# Mutating a nanobody against an HTH lysR-type domain-containing protein

Target, an HTH lysR-type domain-containing protein: MSKPRLKLHVRILSNDEIAFGPGKAELLEAIQRTGSISQAAKSMNMSYRRAWQLVDTMNQCFDSALVETQTGGTHGGGAVVTEFGQTILKKFRIMENQAAQAIQQDFDELSGLLKRKE

Starting nanobody, numbered sequentially along its chain: QVQLQESGGGLVQPGGSLRLSCAASGFKFSTYIMYWVRQAPEKGLEWVSTIRKDGSRKYYKESVKGRFTVSRDNAKNTLYLQMNSLKPEDAAQYYCATVDEDYLSEANDYRGQGTQVTVSS

The predicted pose of the binder on its target:
Amino acid sequence: MSKPRLKLHVRILSNDEIAFGPGKAELLEAIQRTGSISQAAKSMNMSYRRAWQLVDTMNQCFDSALVETQTGGTHGGGAVVTEFGQTILKKFRIMENQAAQAIQQDFDELSGLLKRKE
Amino acid sequence: QVQLQESGGGLVQPGGSLRLSCAASGFKFSTYIMYWVRQAPEKGLEWVSTIRKDGSRKYYKESVKGRFTVSRDNAKNTLYLQMNSLKPEDAAQYYCATVDEDYLSEANDYRGQGTQVTVSS
Repeated sequence: MSKPRLKLHVRILSNDEIAFGPGKAELLEAIQRTGSISQAAKSMNMSYRRAWQLVDTMNQCFDSALVETQTGGTHGGGAVVTEFGQTILKKFRIMENQAAQAIQQDFDELSGLLKRKE
Repeated sequence: QVQLQESGGGLVQPGGSLRLSCAASGFKFSTYIMYWVRQAPEKGLEWVSTIRKDGSRKYYKESVKGRFTVSRDNAKNTLYLQMNSLKPEDAAQYYCATVDEDYLSEANDYRGQGTQVTVSS
């Protein structure tokens, strides 16, 4: 038996580019966990090429780099989420939570109007 | 809802050129990454090129650098791939694609039906 749930997608647009959003936030978290763009990509079922291009985009869209790479390693070199990147990620997650809380009452009302199963 | 329609494939001799087009609808084309992949018979999908929304950043597979040029016209919702100096190994079904940047797994990508490029003497 499943109950209705809210799924909120926040995108930050800059010059009509998606500068940040749920996918890039997840990618930063995966890089923090693994210390590697290659391993982060694997954990998210995407190619290293895609992950690298997304990191490049994030670093272009903000005043400072969100991810810095380190020279070589056995499995494709190391990477760190910078202190700036950690700040962006934290603020983004706070923004998501605040937005979800702000609309919770209307969501609860709409939930009561959904057709129930069984 | 997302629709991608490739065109411009055909038969060409080695050293020849083709220009592929991809008409997009059902999403705000100007805010999305677009890319080209290709598939030769009995092979997996191979990434060819990526272009960012403003066209200022373009990425190419090493084997096509200098021969292929990706471009886009956001006013016409159209992606292009200019292919010059074509080689037999470039023969494939070419697909344009876009990624949903909220869900980065490649299983979530949108892809067209493809257009066939054949290179033979």

All structures here are computed, and every effect on binding is a prediction rather than a measurement.

## Trial 1: Y32D, Y35Q and L104T

Together, Y32D, Y35Q and L104T seem to hurt predicted binding. In the starting binder's CDR1, Y32 grazes target R11 and Y35 hydrogen-bonds to target R50. In CDR3, L104 rests against target G23, M46 and L54. The variant cannot be placed reliably, and this trial alone cannot apportion the loss. The starting sequence remains the working design.

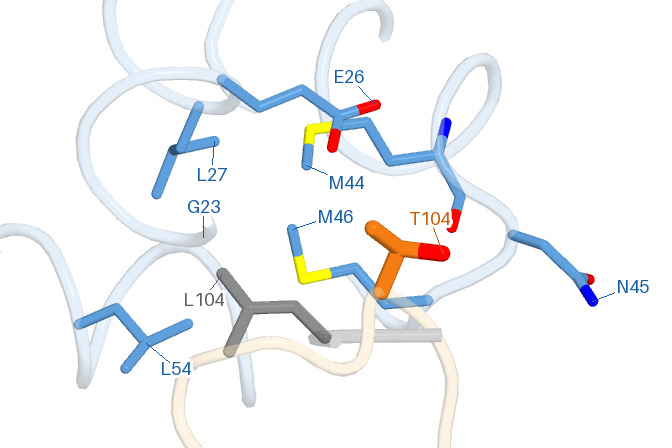
L104T overlaid on the earlier pose, with the old side chain gray, the new one orange, and target residues including G23, M46 and L54 blue. Here and below, any dashes link polar atoms that lie close in one sampled model; the discussion ignores those that don't recur across predictions.

## Trial 2: L104T

With L104T alone, the complex is predicted to form less readily. Threonine is shorter and more polar than leucine, so it probably fills the nonpolar patch at target M46 and L54 poorly, although no dependable pose is available to confirm this. L104 stays.

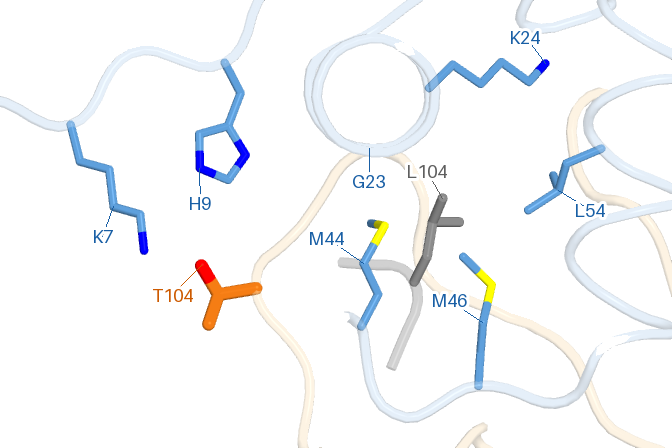
L104T overlaid on the earlier pose, near target G23, M44, M46 and L54.

## Trial 3: T31S, L104I and S105D

The predicted affinity conferred by T31S, L104I and S105D trails that of the working design. Beforehand, T31 in CDR1 touches target D16, and S105 in CDR3 hydrogen-bonds to target N45; the new contacts are uncertain. Isoleucine preserves leucine's hydrophobicity but branches nearer the backbone, so shape may matter, though either accompanying mutation could be responsible. None is kept.

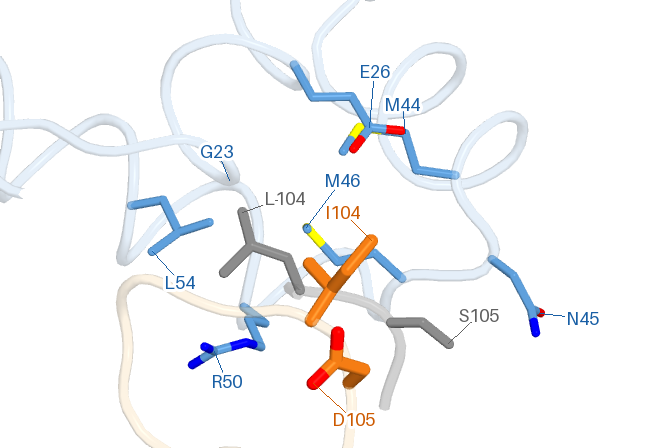
L104I and S105D beside target G23, N45, M46 and L54.

## Trial 4: D54S

The D54S variant is a keeper, predicted to bind the target far better. Aspartate at this CDR2 position makes no lasting contact, whereas serine lies against target D16 and E17 and hydrogen-bonds to the latter through both backbone and side chain. Removing a negative charge probably lets the loop settle against this acidic patch. D54S enters the working design.

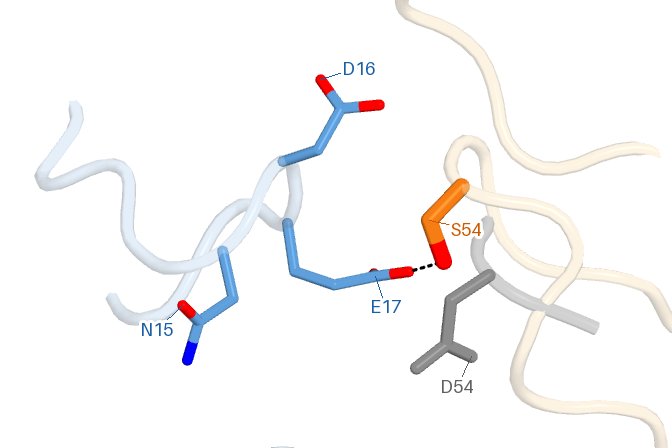
D54S beside target N15, D16 and E17.

## Trial 5: E101H

For E101H, binding is expected to fall sharply. E101 in CDR3 leans on target I18 and forms a salt bridge with target K24. Histidine, mostly uncharged at neutral pH, presumably cannot replace that attraction, and the variant has no reliable pose. E101 is retained.

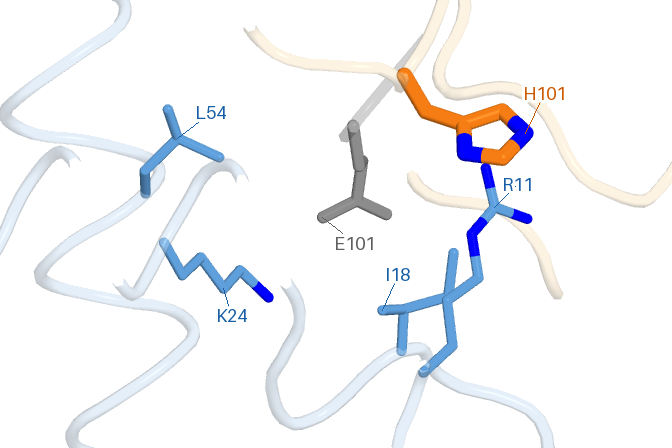
E101H overlaid on the earlier pose, near target R11, I18, K24 and L54.

## Trial 6: D109A

D109A appears to hurt modelled binding badly. D109 in CDR3 forms a salt bridge with target R50, which alanine's methyl group cannot do. The variant's placement is uncertain, but the size of the loss suggests that this particular pairing anchors the loop. The mutation is discarded.

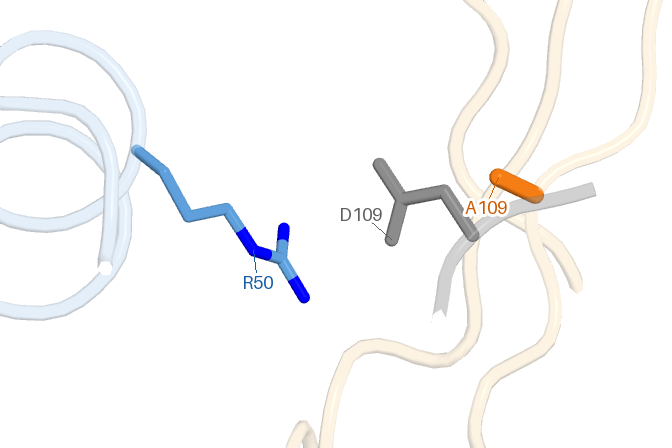
D109A beside target R50.

## Trial 7: K53S

After K53S, the complex is predicted to form more readily. In the working design, K53 in CDR2 forms a salt bridge with target D16, hydrogen-bonds to its backbone, and lies along target E17 and I18. Serine only brushes these residues. Elsewhere, binder S105 gains a hydrogen bond to the backbone of target N45, but other contacts disappear, and the contacts do not readily explain the gain. K53S is carried forward.

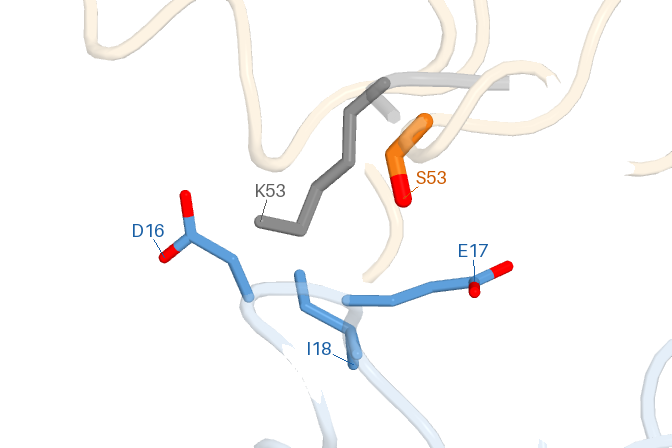
K53S beside target D16, E17 and I18.

## Trial 8: S56Y, Y59N and S105Q

The variant with S56Y, Y59N and S105Q is dropped, as it is predicted to bind far worse. In CDR2, Y59 lies against target W52, Q53 and D56 and hydrogen-bonds to that aspartate, while S56 skims target E17. Neither replacement holds a steady contact. Binder Q105 trades serine's hydrogen bonds with target N45 for one to the backbone of target M44. Losing the ring at position 59 is a plausible cause, but it is not isolated here.

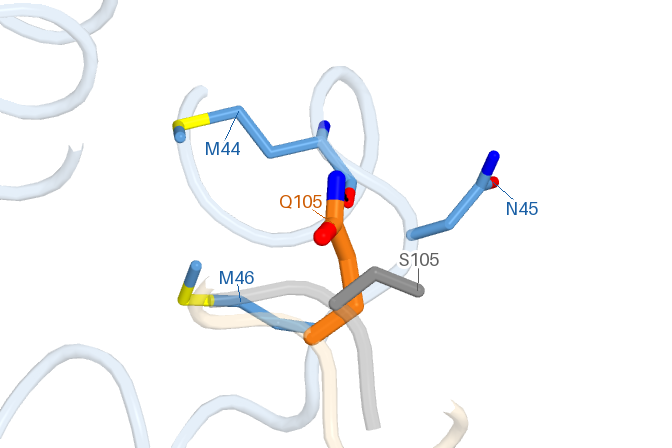
S105Q beside target M44, N45 and M46.

## Trial 9: D109N

The computed affinity with D109N falls far short of the working design's. Asparagine is close to aspartate in size but lacks the charge for a salt bridge with target R50, and no trustworthy pose emerges. Similar shape and polarity are apparently not enough, so D109 stays.

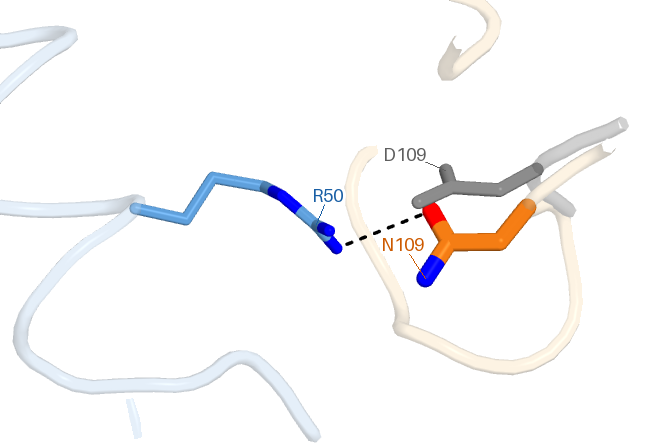
D109N beside target R50.

## Trial 10: K28E

For K28E, binding is expected to hold about level. Neither lysine nor glutamate at this CDR1 position keeps contact with the target, which probably explains why a charge reversal is tolerated. A backbone hydrogen bond appears between binder E101 and target G23 without evident benefit. The working design keeps K28.

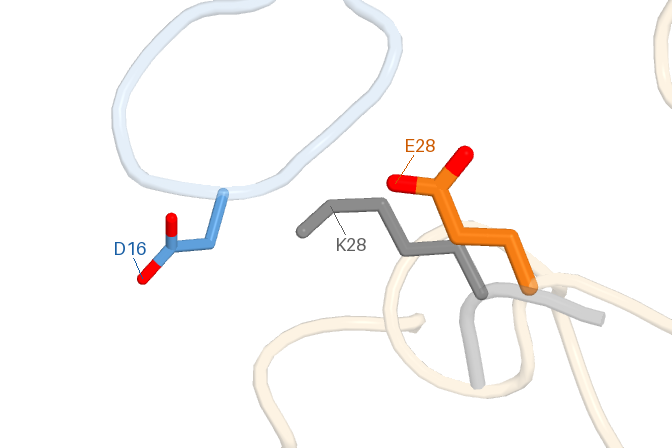
K28E shown with target D16.

## Trial 11: R52Y, V99Q and E106W

In combination, R52Y, V99Q and E106W seem to weaken predicted binding. E106 in CDR3 forms salt bridges with target R49 and R50 and hydrogen-bonds to target S47. Tryptophan loses these while keeping the backbone hydrogen bond to target N45. Binder Y52 gives up arginine's salt bridge with target E17 but hydrogen-bonds to target T57, and binder Q99 adds a hydrogen bond to target R50. The lost charge pairs may outweigh these additions, though no single mutation can be blamed. All are set aside.

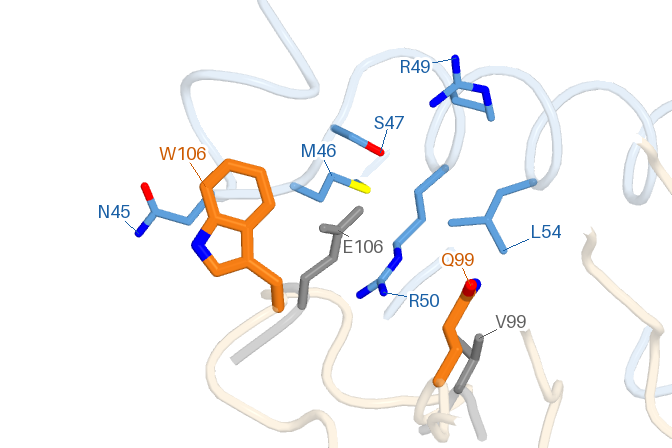
E106W and V99Q beside target N45, S47, R49 and R50.

## Trial 12: Y35E

With Y35E, the modelled complex forms more readily. In the working design, Y35 in CDR1 scarcely reaches target R50, whereas glutamate forms salt bridges with target R49 and R50. Binder T50 also gains a hydrogen bond to target R49. Charge complementarity with this basic stretch of helix is the likely benefit, and Y35E is adopted.

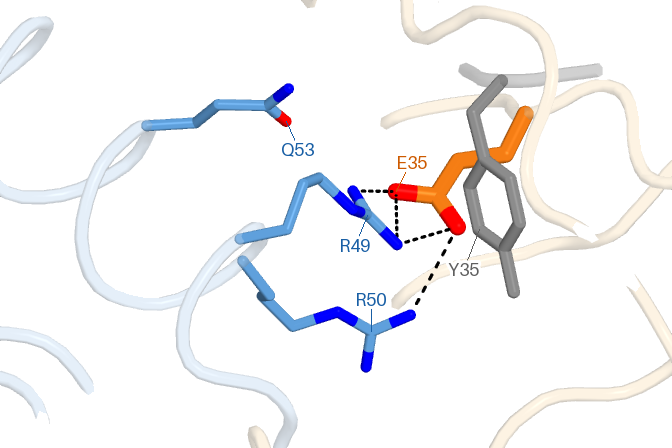
Y35E beside target R49, R50 and Q53.

## Trial 13: S56R

The predicted affinity conferred by S56R roughly equals that of the working design. Where serine in CDR2 only grazes target E17, arginine reaches target N15 and hydrogen-bonds to its backbone. Binder S53 meanwhile loses a hydrogen bond to target E17, so the changes may cancel. The working design is unchanged.

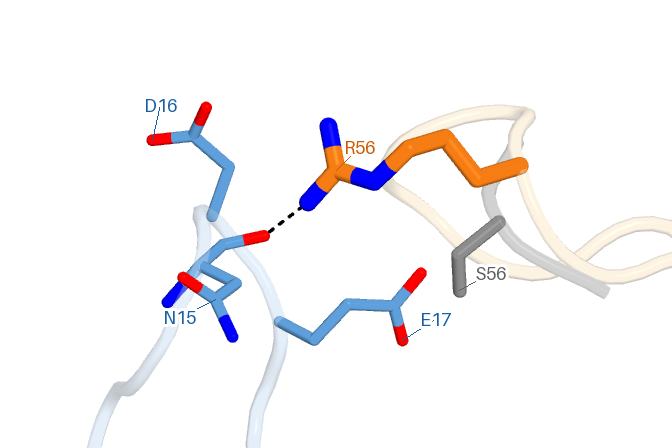
S56R beside target N15, D16 and E17.

## Trial 14: E35Y, R52M and S56R

The variant with E35Y, R52M and S56R is kept, since it is predicted to bind better. R52 in CDR2 pairs with target E17 but also sits near the like charge of target K24. Methionine sheds both interactions and still rests on target T57. Binder R56 again engages target N15, while the return to Y35 gives up the salt bridges with target R49 and R50.

Relief of charge repulsion could contribute, but R52M is not tested alone, so the gain belongs to the combination. All three mutations enter the working design.

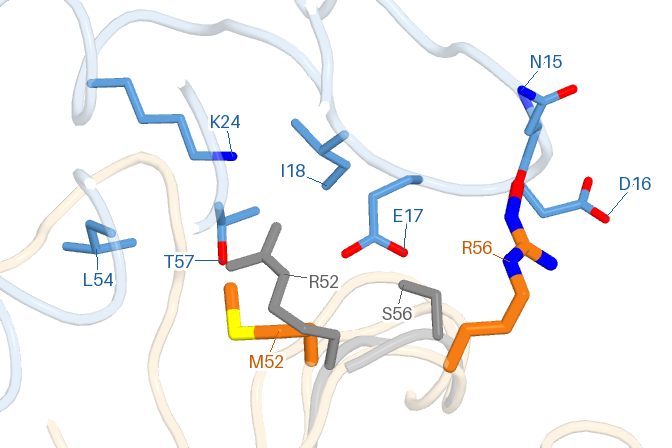
R52M and S56R beside target N15, E17, K24 and T57.

## Trial 15: D102M

For D102M, binding is expected to fall. D102 in CDR3 hydrogen-bonds to target H9 and forms a salt bridge with target R11. Methionine lies against target H9, R11 and P22 but makes neither polar interaction, and neighboring binder Y103 loses its packing against target K7 and H9. This basic patch appears to prefer a carboxylate to nonpolar bulk. D102 is retained.

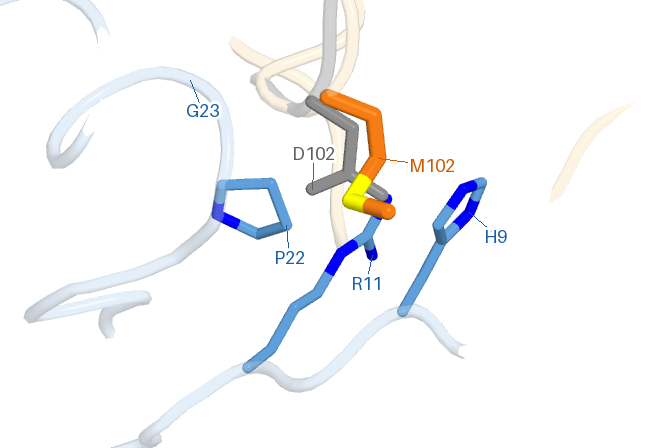
D102M beside target H9, R11, P22 and G23.

## Trial 16: M52W

M52W seems to matter little for predicted binding. Methionine touches target T57, while tryptophan also spreads over target E17, Q53 and L54. Nearby contacts shift, and binder Y59 loses its hydrogen bond to target T57. Such rearrangements may offset the larger footprint. M52 stays.

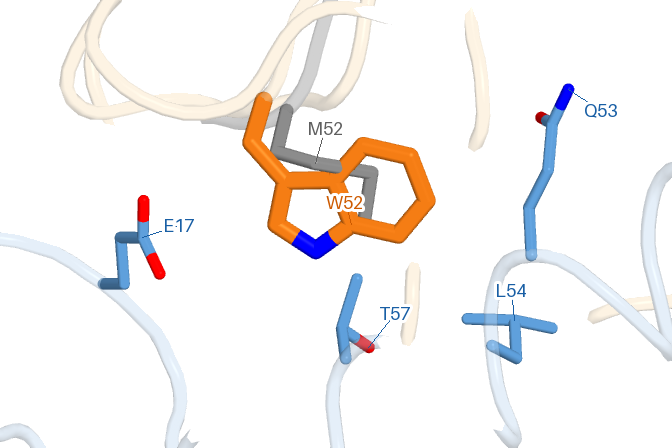
M52W beside target E17, Q53, L54 and T57.

## Trial 17: Y59Q

After Y59Q, the complex is predicted to form less readily. The CDR2 tyrosine covers target W52, Q53 and D56 and hydrogen-bonds to target D56 and T57. Glutamine engages only target Q53. A flexible amide probably cannot span this helix face as a hydroxyl-tipped ring does, and Y59 is kept.

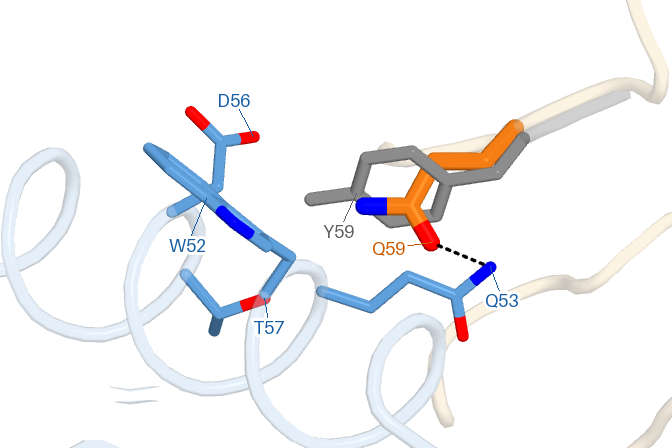
Y59Q beside target W52, Q53, D56 and T57.

## Trial 18: S54D, V99P and L104V

The predicted affinity with S54D, V99P and L104V lags far behind that of the working design. S54D returns a negative charge to the vicinity of target D16 and E17. Proline may distort CDR3 where V99 meets target R50, and valine has less reach than L104 toward target M44, M46 and L54. Without a credible pose or separate variants in this background, their shares of the loss are unknown. None is adopted.

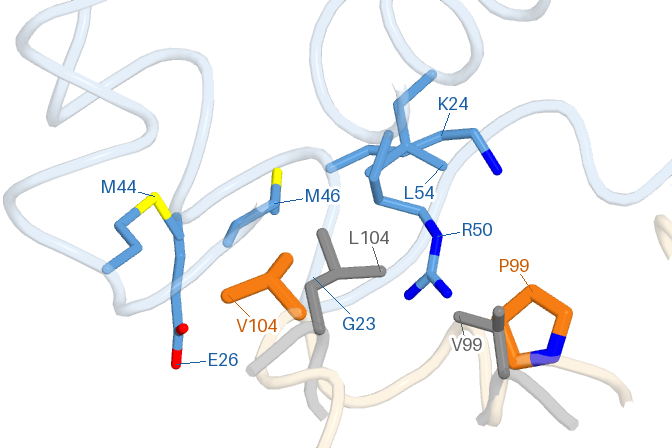
L104V and V99P beside target M44, M46, R50 and L54.

## Trial 19: D109E

The D109E variant is dropped, with far worse predicted binding. Glutamate preserves the salt bridge with target R50, but binder E106 loses its hydrogen bonds to target S47, and binder L104 loses contact with target M44. The extra methylene may displace CDR3. Taken with D109A and D109N, this suggests that the position needs both aspartate's charge and its length.

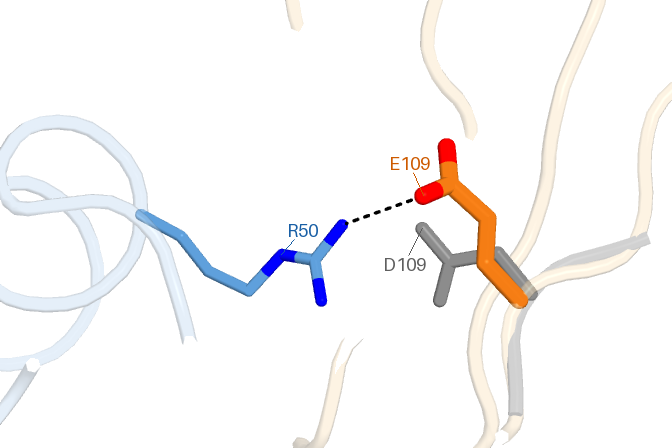
D109E beside target R50.

## What the target wants from a binder

The best design of the series is that of trial 14. It differs from the start by R52M, K53S, D54S and S56R, and is predicted to bind far better, with a confidently modelled interface.

Final sequence: QVQLQESGGGLVQPGGSLRLSCAASGFKFSTYIMYWVRQAPEKGLEWVSTIMSSGRRKYYKESVKGRFTVSRDNAKNTLYLQMNSLKPEDAAQYYCATVDEDYLSEANDYRGQGTQVTVSS

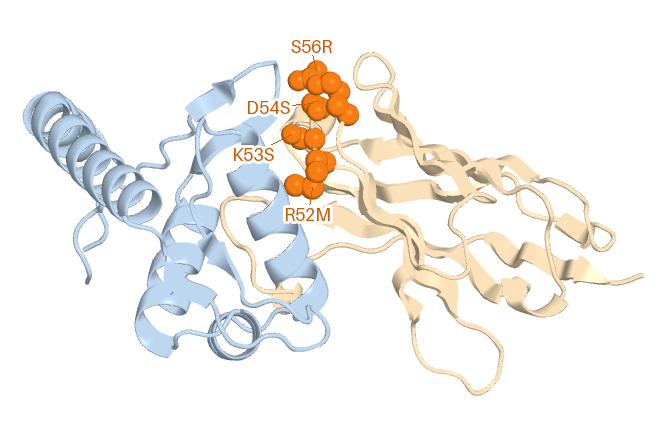
The final complex, with the target pale blue, the binder pale orange, and side chains that differ from the start as orange spheres.

The predictions favor an acidic CDR3 facing the target's basic residues: E101 for target K24, D102 for target H9 and R11, and specifically aspartate at 109 for target R50. Binder E106 also engages target S47 and R50, though its contribution is not isolated. Among these charges, leucine at 104 suits the nonpolar patch around target M46 and L54.

In CDR2, they favor small, neutral serines at 53 and 54 beside target D16 and E17, and tyrosine at 59 against the target helix. Methionine and tryptophan serve about equally at binder position 52. Glutamate at 35 in CDR1 helps in the background tested, although the best design does without it.

The changes to avoid, on these predictions, are placing aspartate at binder position 54, neutralizing the tested CDR3 acids, lengthening D109, removing the Y59 ring, and replacing L104 with threonine or, less certainly, another β-branched residue.